# Nanobody variants against a Halodesulfovibrio cupin

The most distinctive residue of this site is a glycine. It sits in a strand and, having no side chain, leaves its backbone open to a binding partner. The target is a cupin domain-containing protein from Halodesulfovibrio, and the sequence used here may be one domain of it. The binder is a nanobody (VHH) of 113 residues. Structures and binding outcomes alike are predictions from modeled interfaces, not measurements.

Target sequence: MHKSSILKNAVFNPDRVHERLIHESENAKIKSLHIKAGQEIPVQERKELGETMIVVLSGEGQLLGKHGVLDTLVRGDVVVADLRVPHGLRAKRDMTILASYTPAQENQEEL

Starting nanobody: QVQLVESGGGLVQPGRSLRLSCAASGYTVSLYRAAWYRQAPGKQRELVASIFADSGTFYADSVKGRFTISRDNGKNTVYLQMNSLKPEDTAVYYCNVGGGKYWGQGTQVTVSS

This is the structural model for those sequences.
Amino acid sequence: MHKSSILKNAVFNPDRVHERLIHESENAKIKSLHIKAGQEIPVQERKELGETMIVVLSGEGQLLGKHGVLDTLVRGDVVVADLRVPHGLRAKRDMTILASYTPAQENQEEL
Amino acid sequence: QVQLVESGGGLVQPGRSLRLSCAASGYTVSLYRAAWYRQAPGKQRELVASIFADSGTFYADSVKGRFTISRDNGKNTVYLQMNSLKPEDTAVYYCNVGGGKYWGQGTQVTVSS
């Protein structure tokens, strides 16, 4: 049993998106993403089967798809996506995200 | 191999303008986010402006209305037009791509009378 306080201990890197691993098992990978205003996680898709759940814990930004901005995101919003569907995130204000991947994905460098 | 070469810095008087250029190779600036950062002596490097793949932009509050980021996809080059320069804009300006992964060597901008 593990507890993590994502918002209390949020740290932003001015030069790049900062991520922290919260949990990893064969069943799931869970991390937090800390995206300063003006940074983004670029649109990409994975080759493997799986789902991601993205929860906006604070801040606001944009959900990105293959052809541009799909929607705005604010605190409390949840995005569930097939990992093979192109998706990304852009921060309008400093934004903290909880991201979960099921099953756990190897060689993951961003979303 | 990604290479970024900044140019266009110099010494200018307050109120004047400069245009910075970042020529990229090994990285296609039209497909991804590109950014300008600056670092003043004794301070942390800060984001000045971003231009995104969809041509959306972001500006730090301290430069909004004075600076404009743009790109020329045919030249694979990112620009920063800096108008109404202030002494507080004095810094080394860096081009960045790859989400913080690739940086140029920087170009000095000095604004003083």

Numbering runs sequentially along each chain and follows no antibody scheme. The glycine is target Gly38. In the starting model, binder Arg33 and Ser50 hydrogen-bond to its backbone, while binder Leu47, Phe52 and Phe58 rest against it. Binder Asp54 pairs with target Arg90. The nanobody's framework also meets a target loop: Tyr37 hydrogen-bonds to the backbone of target Pro14 and Asp15, Arg45 forms a salt bridge with Asp15, and Trp103 lies against that same aspartate.

A script chooses the changes. Each variant is built on and compared with the best design so far, called the reference. All changes are in the binder.

## p.Arg33Gly

Binder Arg33, in CDR1, hydrogen-bonds to the backbone of target Gly38 and lies against target Glu40. This variant replaces it with glycine.

Predicted affinity decreases sharply, and the starting design remains the reference. The variant has no reliable modeled position on the target, so no new contacts can be assigned. Arginine offers a long arm tipped with hydrogen-bond donors and a positive charge that suits a neighboring glutamate. Removing all of that is the likely cause.

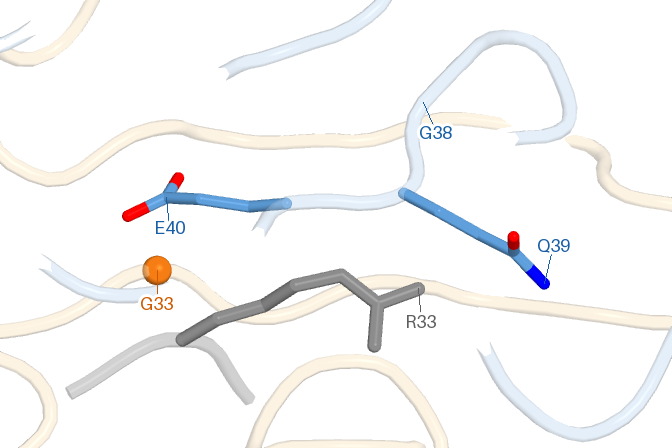
The p.Arg33Gly change near target Gly38, Gln39 and Glu40, with the old side chain in gray, the new residue in orange and target residues in blue. Here and below, any dashes link polar atoms that lie close in one sampled model; only those that persist from model to model count as bonds in the text.

## p.Phe58Tyr

The ring of binder Phe58, in CDR2, rests on target Ala37 and Gly38. Tyrosine adds a hydroxyl to its tip.

Predicted affinity is essentially unchanged, and the reference stays as it is. Tyr58 covers the same target residues. The contact probably depends on the flat ring that both side chains share, with the hydroxyl adding little.

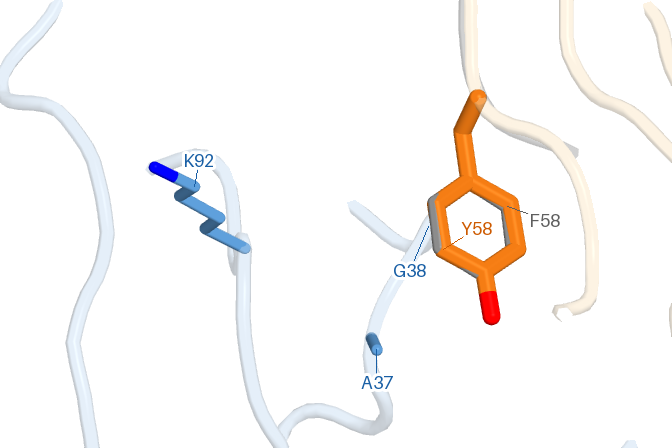
The p.Phe58Tyr change with target Ala37, Gly38 and Lys92.

## p.Phe52Met and p.Gly99Trp

Binder Phe52, in CDR2, lies against target Gly38, Glu40 and Arg90. Binder Gly99, in CDR3, only grazes target Asp15 and Arg16. They become methionine and tryptophan, respectively.

Together the changes are predicted to destabilize the complex severely, and neither is kept. The model does not settle on a trustworthy arrangement. A flexible methionine may replace a flat ring poorly, and tryptophan may crowd a space that only had to hold glycine. This variant cannot separate the two possibilities.

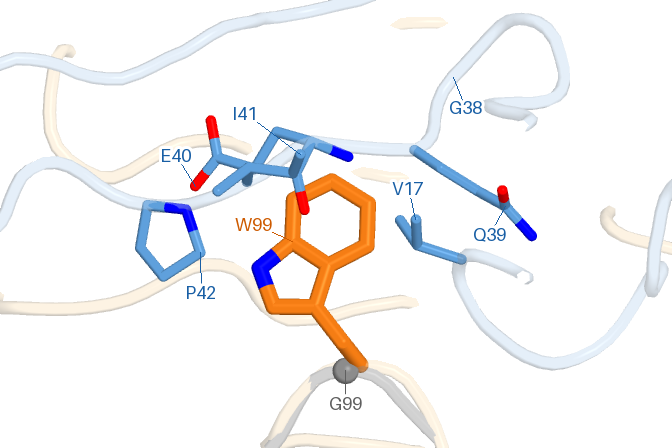
The p.Gly99Trp change, with the variant laid onto the earlier design's pose, near target Val17 and the stretch from Gly38 to Pro42.

## p.Ala34Ser

Binder Ala34 follows Arg33 in CDR1 and has no lasting contact with the target. Serine gives it a hydroxyl at little cost in size.

The variant is a better predicted binder and becomes the reference. Ser34 makes no consistent target contact either, so the contacts do not explain the gain. An indirect effect on how CDR1 holds its neighboring side chains is possible, but remains a guess.

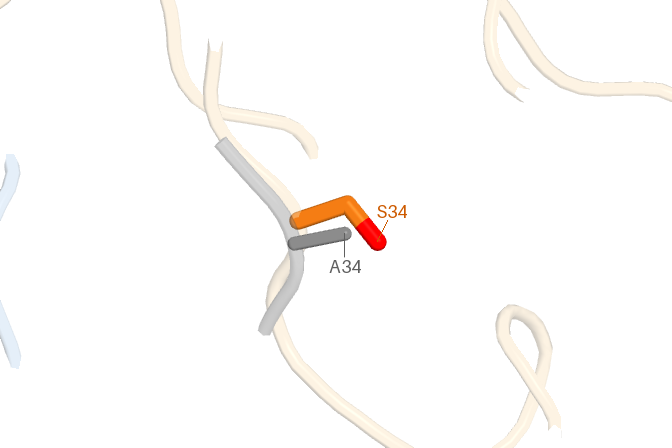
The p.Ala34Ser change, with no target residue close enough to be drawn.

## p.Phe58Tyr on the Ser34 background

Binder Phe58 still sits against target Ala37 and Gly38. The change to tyrosine is now made with Ser34 present.

It is expected neither to help nor to hurt appreciably, so the reference keeps phenylalanine. Tyr58 again touches Ala37 and Gly38. Agreement across both backgrounds suggests that this patch accepts either aromatic ring.

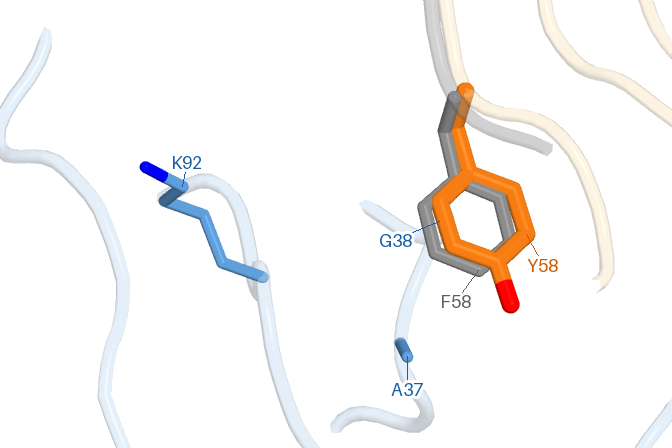
The p.Phe58Tyr change on the Ser34 background, beside target Ala37, Gly38 and Lys92.

## p.Ser50Asn

Binder Ser50, in CDR2, makes a hydrogen bond to the backbone of target Gly38. Asparagine is also polar, but carries a larger amide group.

This is a much poorer predicted binder, and Ser50 stays. No dependable binding geometry emerges. Hydrogen bonds need the right distance and angle, and the amide probably cannot take the place of a small hydroxyl so close to the target's main chain.

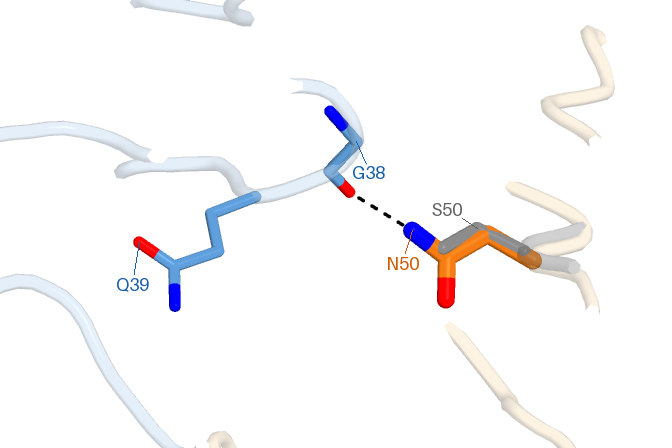
The p.Ser50Asn change next to target Gly38 and Gln39.

## p.Phe52Leu and p.Asn96Ser

Leucine replaces binder Phe52, the ring against target Gly38, Glu40 and Arg90. Serine replaces binder Asn96, a CDR3 residue that just brushes target Asp15.

The pair is expected to hurt binding badly and is dropped. The nanobody's placement becomes too uncertain to read contacts from. Both variants that remove the Phe52 ring fare this way, which suggests that an aliphatic side chain cannot stand in for it. Each carries another change, however, so the role of position 52 is not isolated.

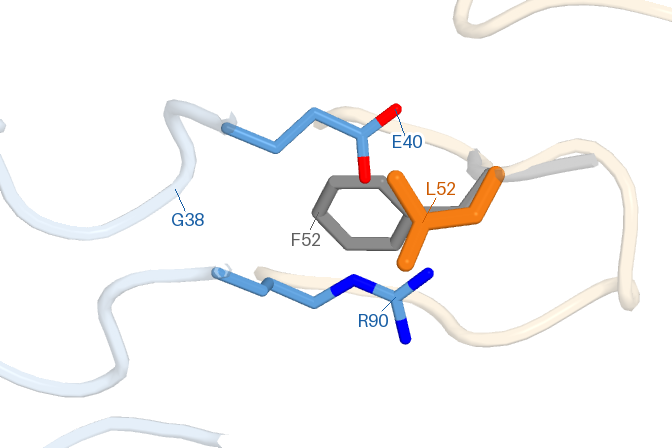
The p.Phe52Leu change, with the variant laid onto the earlier design's pose, near target Gly38, Glu40 and Arg90.

## p.Arg33Asn

Binder Arg33, which reaches the backbone of target Gly38 and runs alongside target Glu40, becomes asparagine.

A large decrease in predicted affinity follows, leaving the reference unchanged. The modeled complex is unreliable, as it is with glycine here. Asparagine can donate hydrogen bonds, but it is short and neutral, so arginine's reach, its charge or both appear to matter.

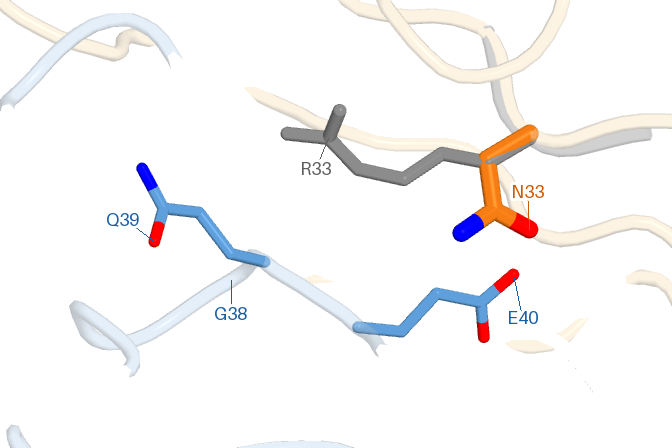
The p.Arg33Asn change, with the variant laid onto the earlier design's pose, beside target Gly38, Gln39 and Glu40.

## p.Lys101Asp

Binder Lys101, in CDR3, has no persistent partner on the target. Aspartate shortens the side chain and reverses its charge.

Predicted affinity increases, and this variant, carrying Ser34 and Asp101, becomes the reference. Asp101 forms a salt bridge with target Arg16, and the backbone of binder Gly100 gains a hydrogen bond to the same arginine. The likely explanation is that a carboxylate attracts Arg16 where lysine offered a like charge, letting CDR3 engage the target loop more closely.

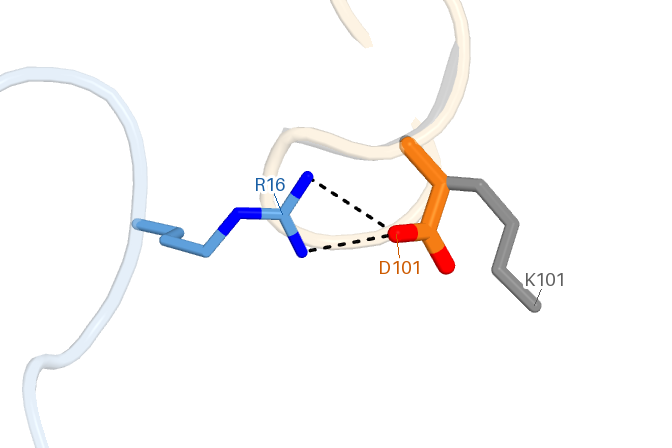
The p.Lys101Asp change with target Arg16.

## p.Asp101Glu

Binder Asp101 is paired with target Arg16. Glutamate keeps the negative charge and extends the side chain by a methylene group.

The change is predicted to destabilize the complex strongly, so Asp101 is retained. Glu101 has no sustained contact with the target, and the salt bridge is gone. Charge alone is apparently insufficient: the longer, more flexible side chain may put its carboxylate in the wrong place for Arg16.

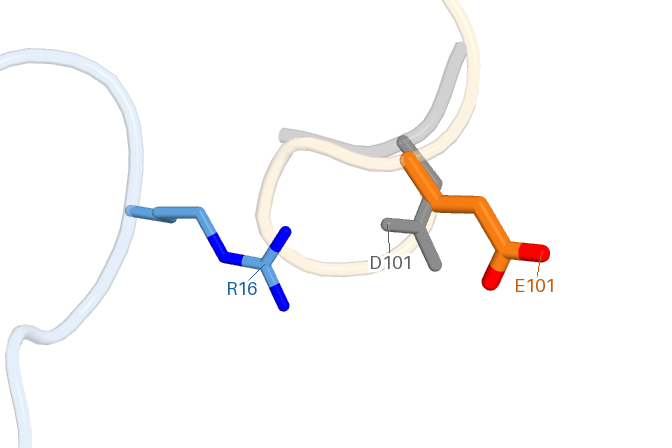
The p.Asp101Glu change with target Arg16.

## p.Arg33Thr

Threonine, a short branched residue with a hydroxyl, replaces binder Arg33 at its contact with target Gly38 and Glu40.

The result is a far poorer predicted binder, which is set aside. Once again the model cannot place the nanobody with confidence. Glycine, asparagine and threonine all lack arginine's length and positive charge, which fits a need for those features without showing which counts more.

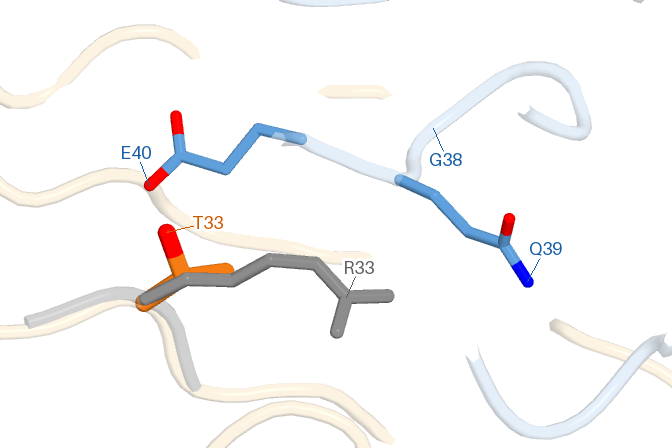
The p.Arg33Thr change, with the variant laid onto the earlier design's pose, near target Gly38, Gln39 and Glu40.

## p.Asp54Trp

Binder Asp54, in CDR2, forms a salt bridge with target Arg90. This variant puts tryptophan in its place.

Predicted affinity decreases steeply, and the reference keeps Asp54. There is no credible docked structure to inspect. Tryptophan can stack against arginine in some settings, but here the loss of the negative charge, perhaps together with the added bulk, seems to outweigh any such benefit.

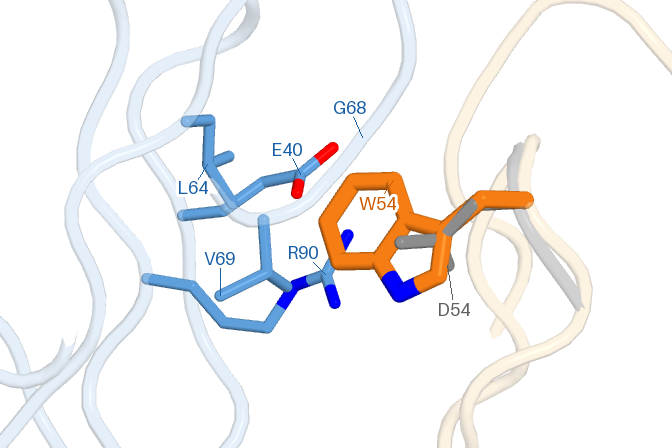
The p.Asp54Trp change, with the variant laid onto the earlier design's pose, among target Glu40, Leu64, Gly68, Val69 and Arg90.

## p.Asp101Leu

Binder Asp101, the partner of target Arg16, becomes leucine, which is similarly branched but nonpolar.

Leucine is expected to hurt considerably and is not adopted. The binding mode is left unresolved. Leucine cannot pair with Arg16, although that is probably not the whole reason, since the earlier lysine designs dock without this salt bridge. Of the residues tried here, only aspartate seems to combine suitable charge and length.

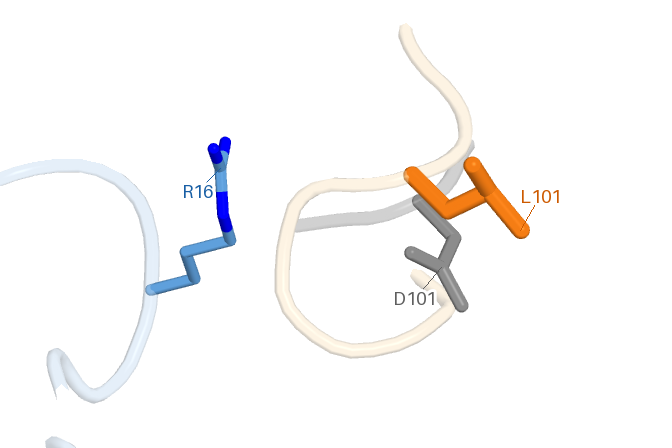
The p.Asp101Leu change beside target Arg16.

## p.Ser34Met and p.Phe58Tyr

Binder Ser34, which has no regular target contact, becomes methionine. Binder Phe58, lying on target Ala37 and Gly38, becomes tyrosine.

The combination is predicted to destabilize the complex greatly, and the reference stands. Its modeled orientation is too doubtful to yield contacts. Because p.Phe58Tyr alone is neutral on earlier backgrounds, suspicion falls on Met34, though it is not tested separately. A position that accommodates alanine and serine may lack room for methionine.

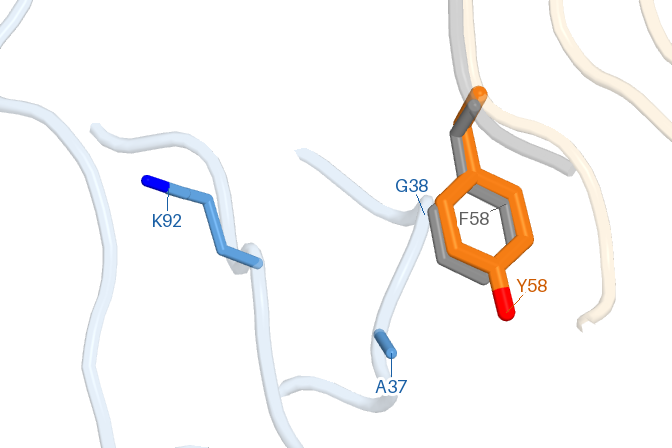
The p.Phe58Tyr change in the paired variant, with target Ala37, Gly38 and Lys92.

## p.Asp54Arg

Arginine replaces binder Asp54, reversing the charge on the nanobody's side of the salt bridge with target Arg90.

This variant is a much poorer predicted binder and is discarded. No convincing complex forms in the model, and repulsion from Arg90 is a plausible contributor. Tryptophan and arginine both remove the carboxylate and add bulk, so the two results point toward a small acidic residue here.

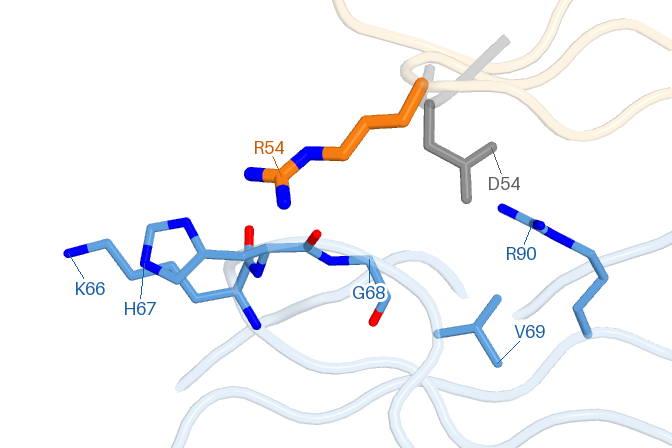
The p.Asp54Arg change, with the variant laid onto the earlier design's pose, near target Lys66, His67, Gly68, Val69 and Arg90.

## p.Tyr32His and p.Gly56Asp

Binder Tyr32, in CDR1, becomes histidine, and binder Gly56, in CDR2, becomes aspartate. Neither original residue maintains contact with the target.

The pair is predicted to stabilize the complex, and both changes enter the reference. Asp56 forms salt bridges with target Arg90 and Lys92, while His32 has no consistent target partner. The model also gains a hydrogen bond from binder Tyr37 to the backbone of target Asp15, one seen in the starting design too. Extra negative charge facing a basic patch is a plausible reason for the improvement, but neither change is tested alone, so neither can be given the credit.

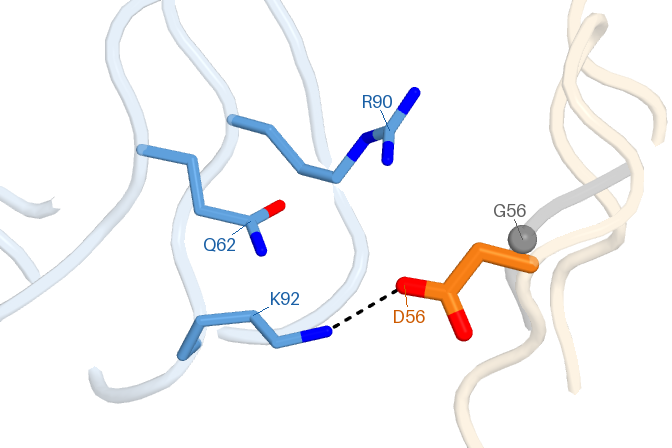
The p.Gly56Asp change with target Gln62, Arg90 and Lys92.

## The resulting design

The best design overall carries p.Tyr32His, p.Ala34Ser, p.Gly56Asp and p.Lys101Asp. It is a far better predicted binder than the starting nanobody, and its interface is modeled with confidence.

Final nanobody: QVQLVESGGGLVQPGRSLRLSCAASGYTVSLHRSAWYRQAPGKQRELVASIFADSDTFYADSVKGRFTISRDNGKNTVYLQMNSLKPEDTAVYYCNVGGGDYWGQGTQVTVSS

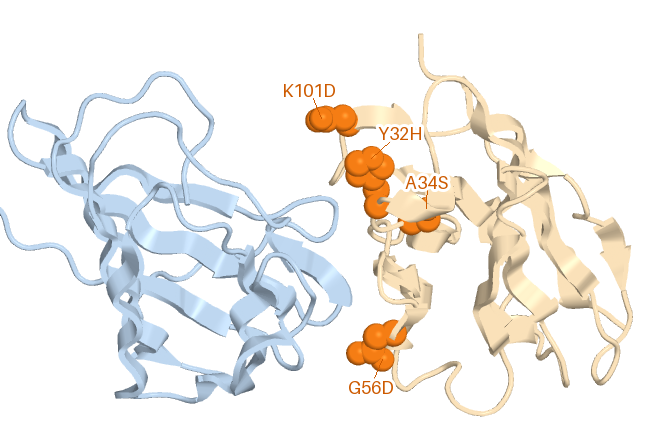
The whole final complex, with the target in pale blue, the binder in pale orange and the side chains that differ from the start as orange spheres.

## What this target wants from a binder

Around target Gly38, the predictions favor backbone hydrogen bonds from a long, positive Arg33 and a small Ser50, flanked by aromatic rings. Binder position 58 accepts phenylalanine or tyrosine. Phe52 looks worth keeping, though the evidence comes from paired changes.

Opposite the target's basic residues, the models favor aspartates: binder Asp54 facing Arg90, Asp101 facing Arg16 and, less certainly, Asp56 facing Arg90 and Lys92. Framework Tyr37, Arg45 and Trp103 meet target Asp15, and Leu47 meets Gly38, but none of these is varied. At binder position 34, serine is preferred to alanine for reasons the contacts do not reveal.

The predictions argue against short, neutral residues at binder position 33, bulky or positive ones at 54, leucine or lysine at 101, and probably a large side chain at 34. They also warn against assuming that similar residues are interchangeable: asparagine for Ser50 and glutamate for Asp101 keep the general chemistry, yet each greatly lowers predicted affinity.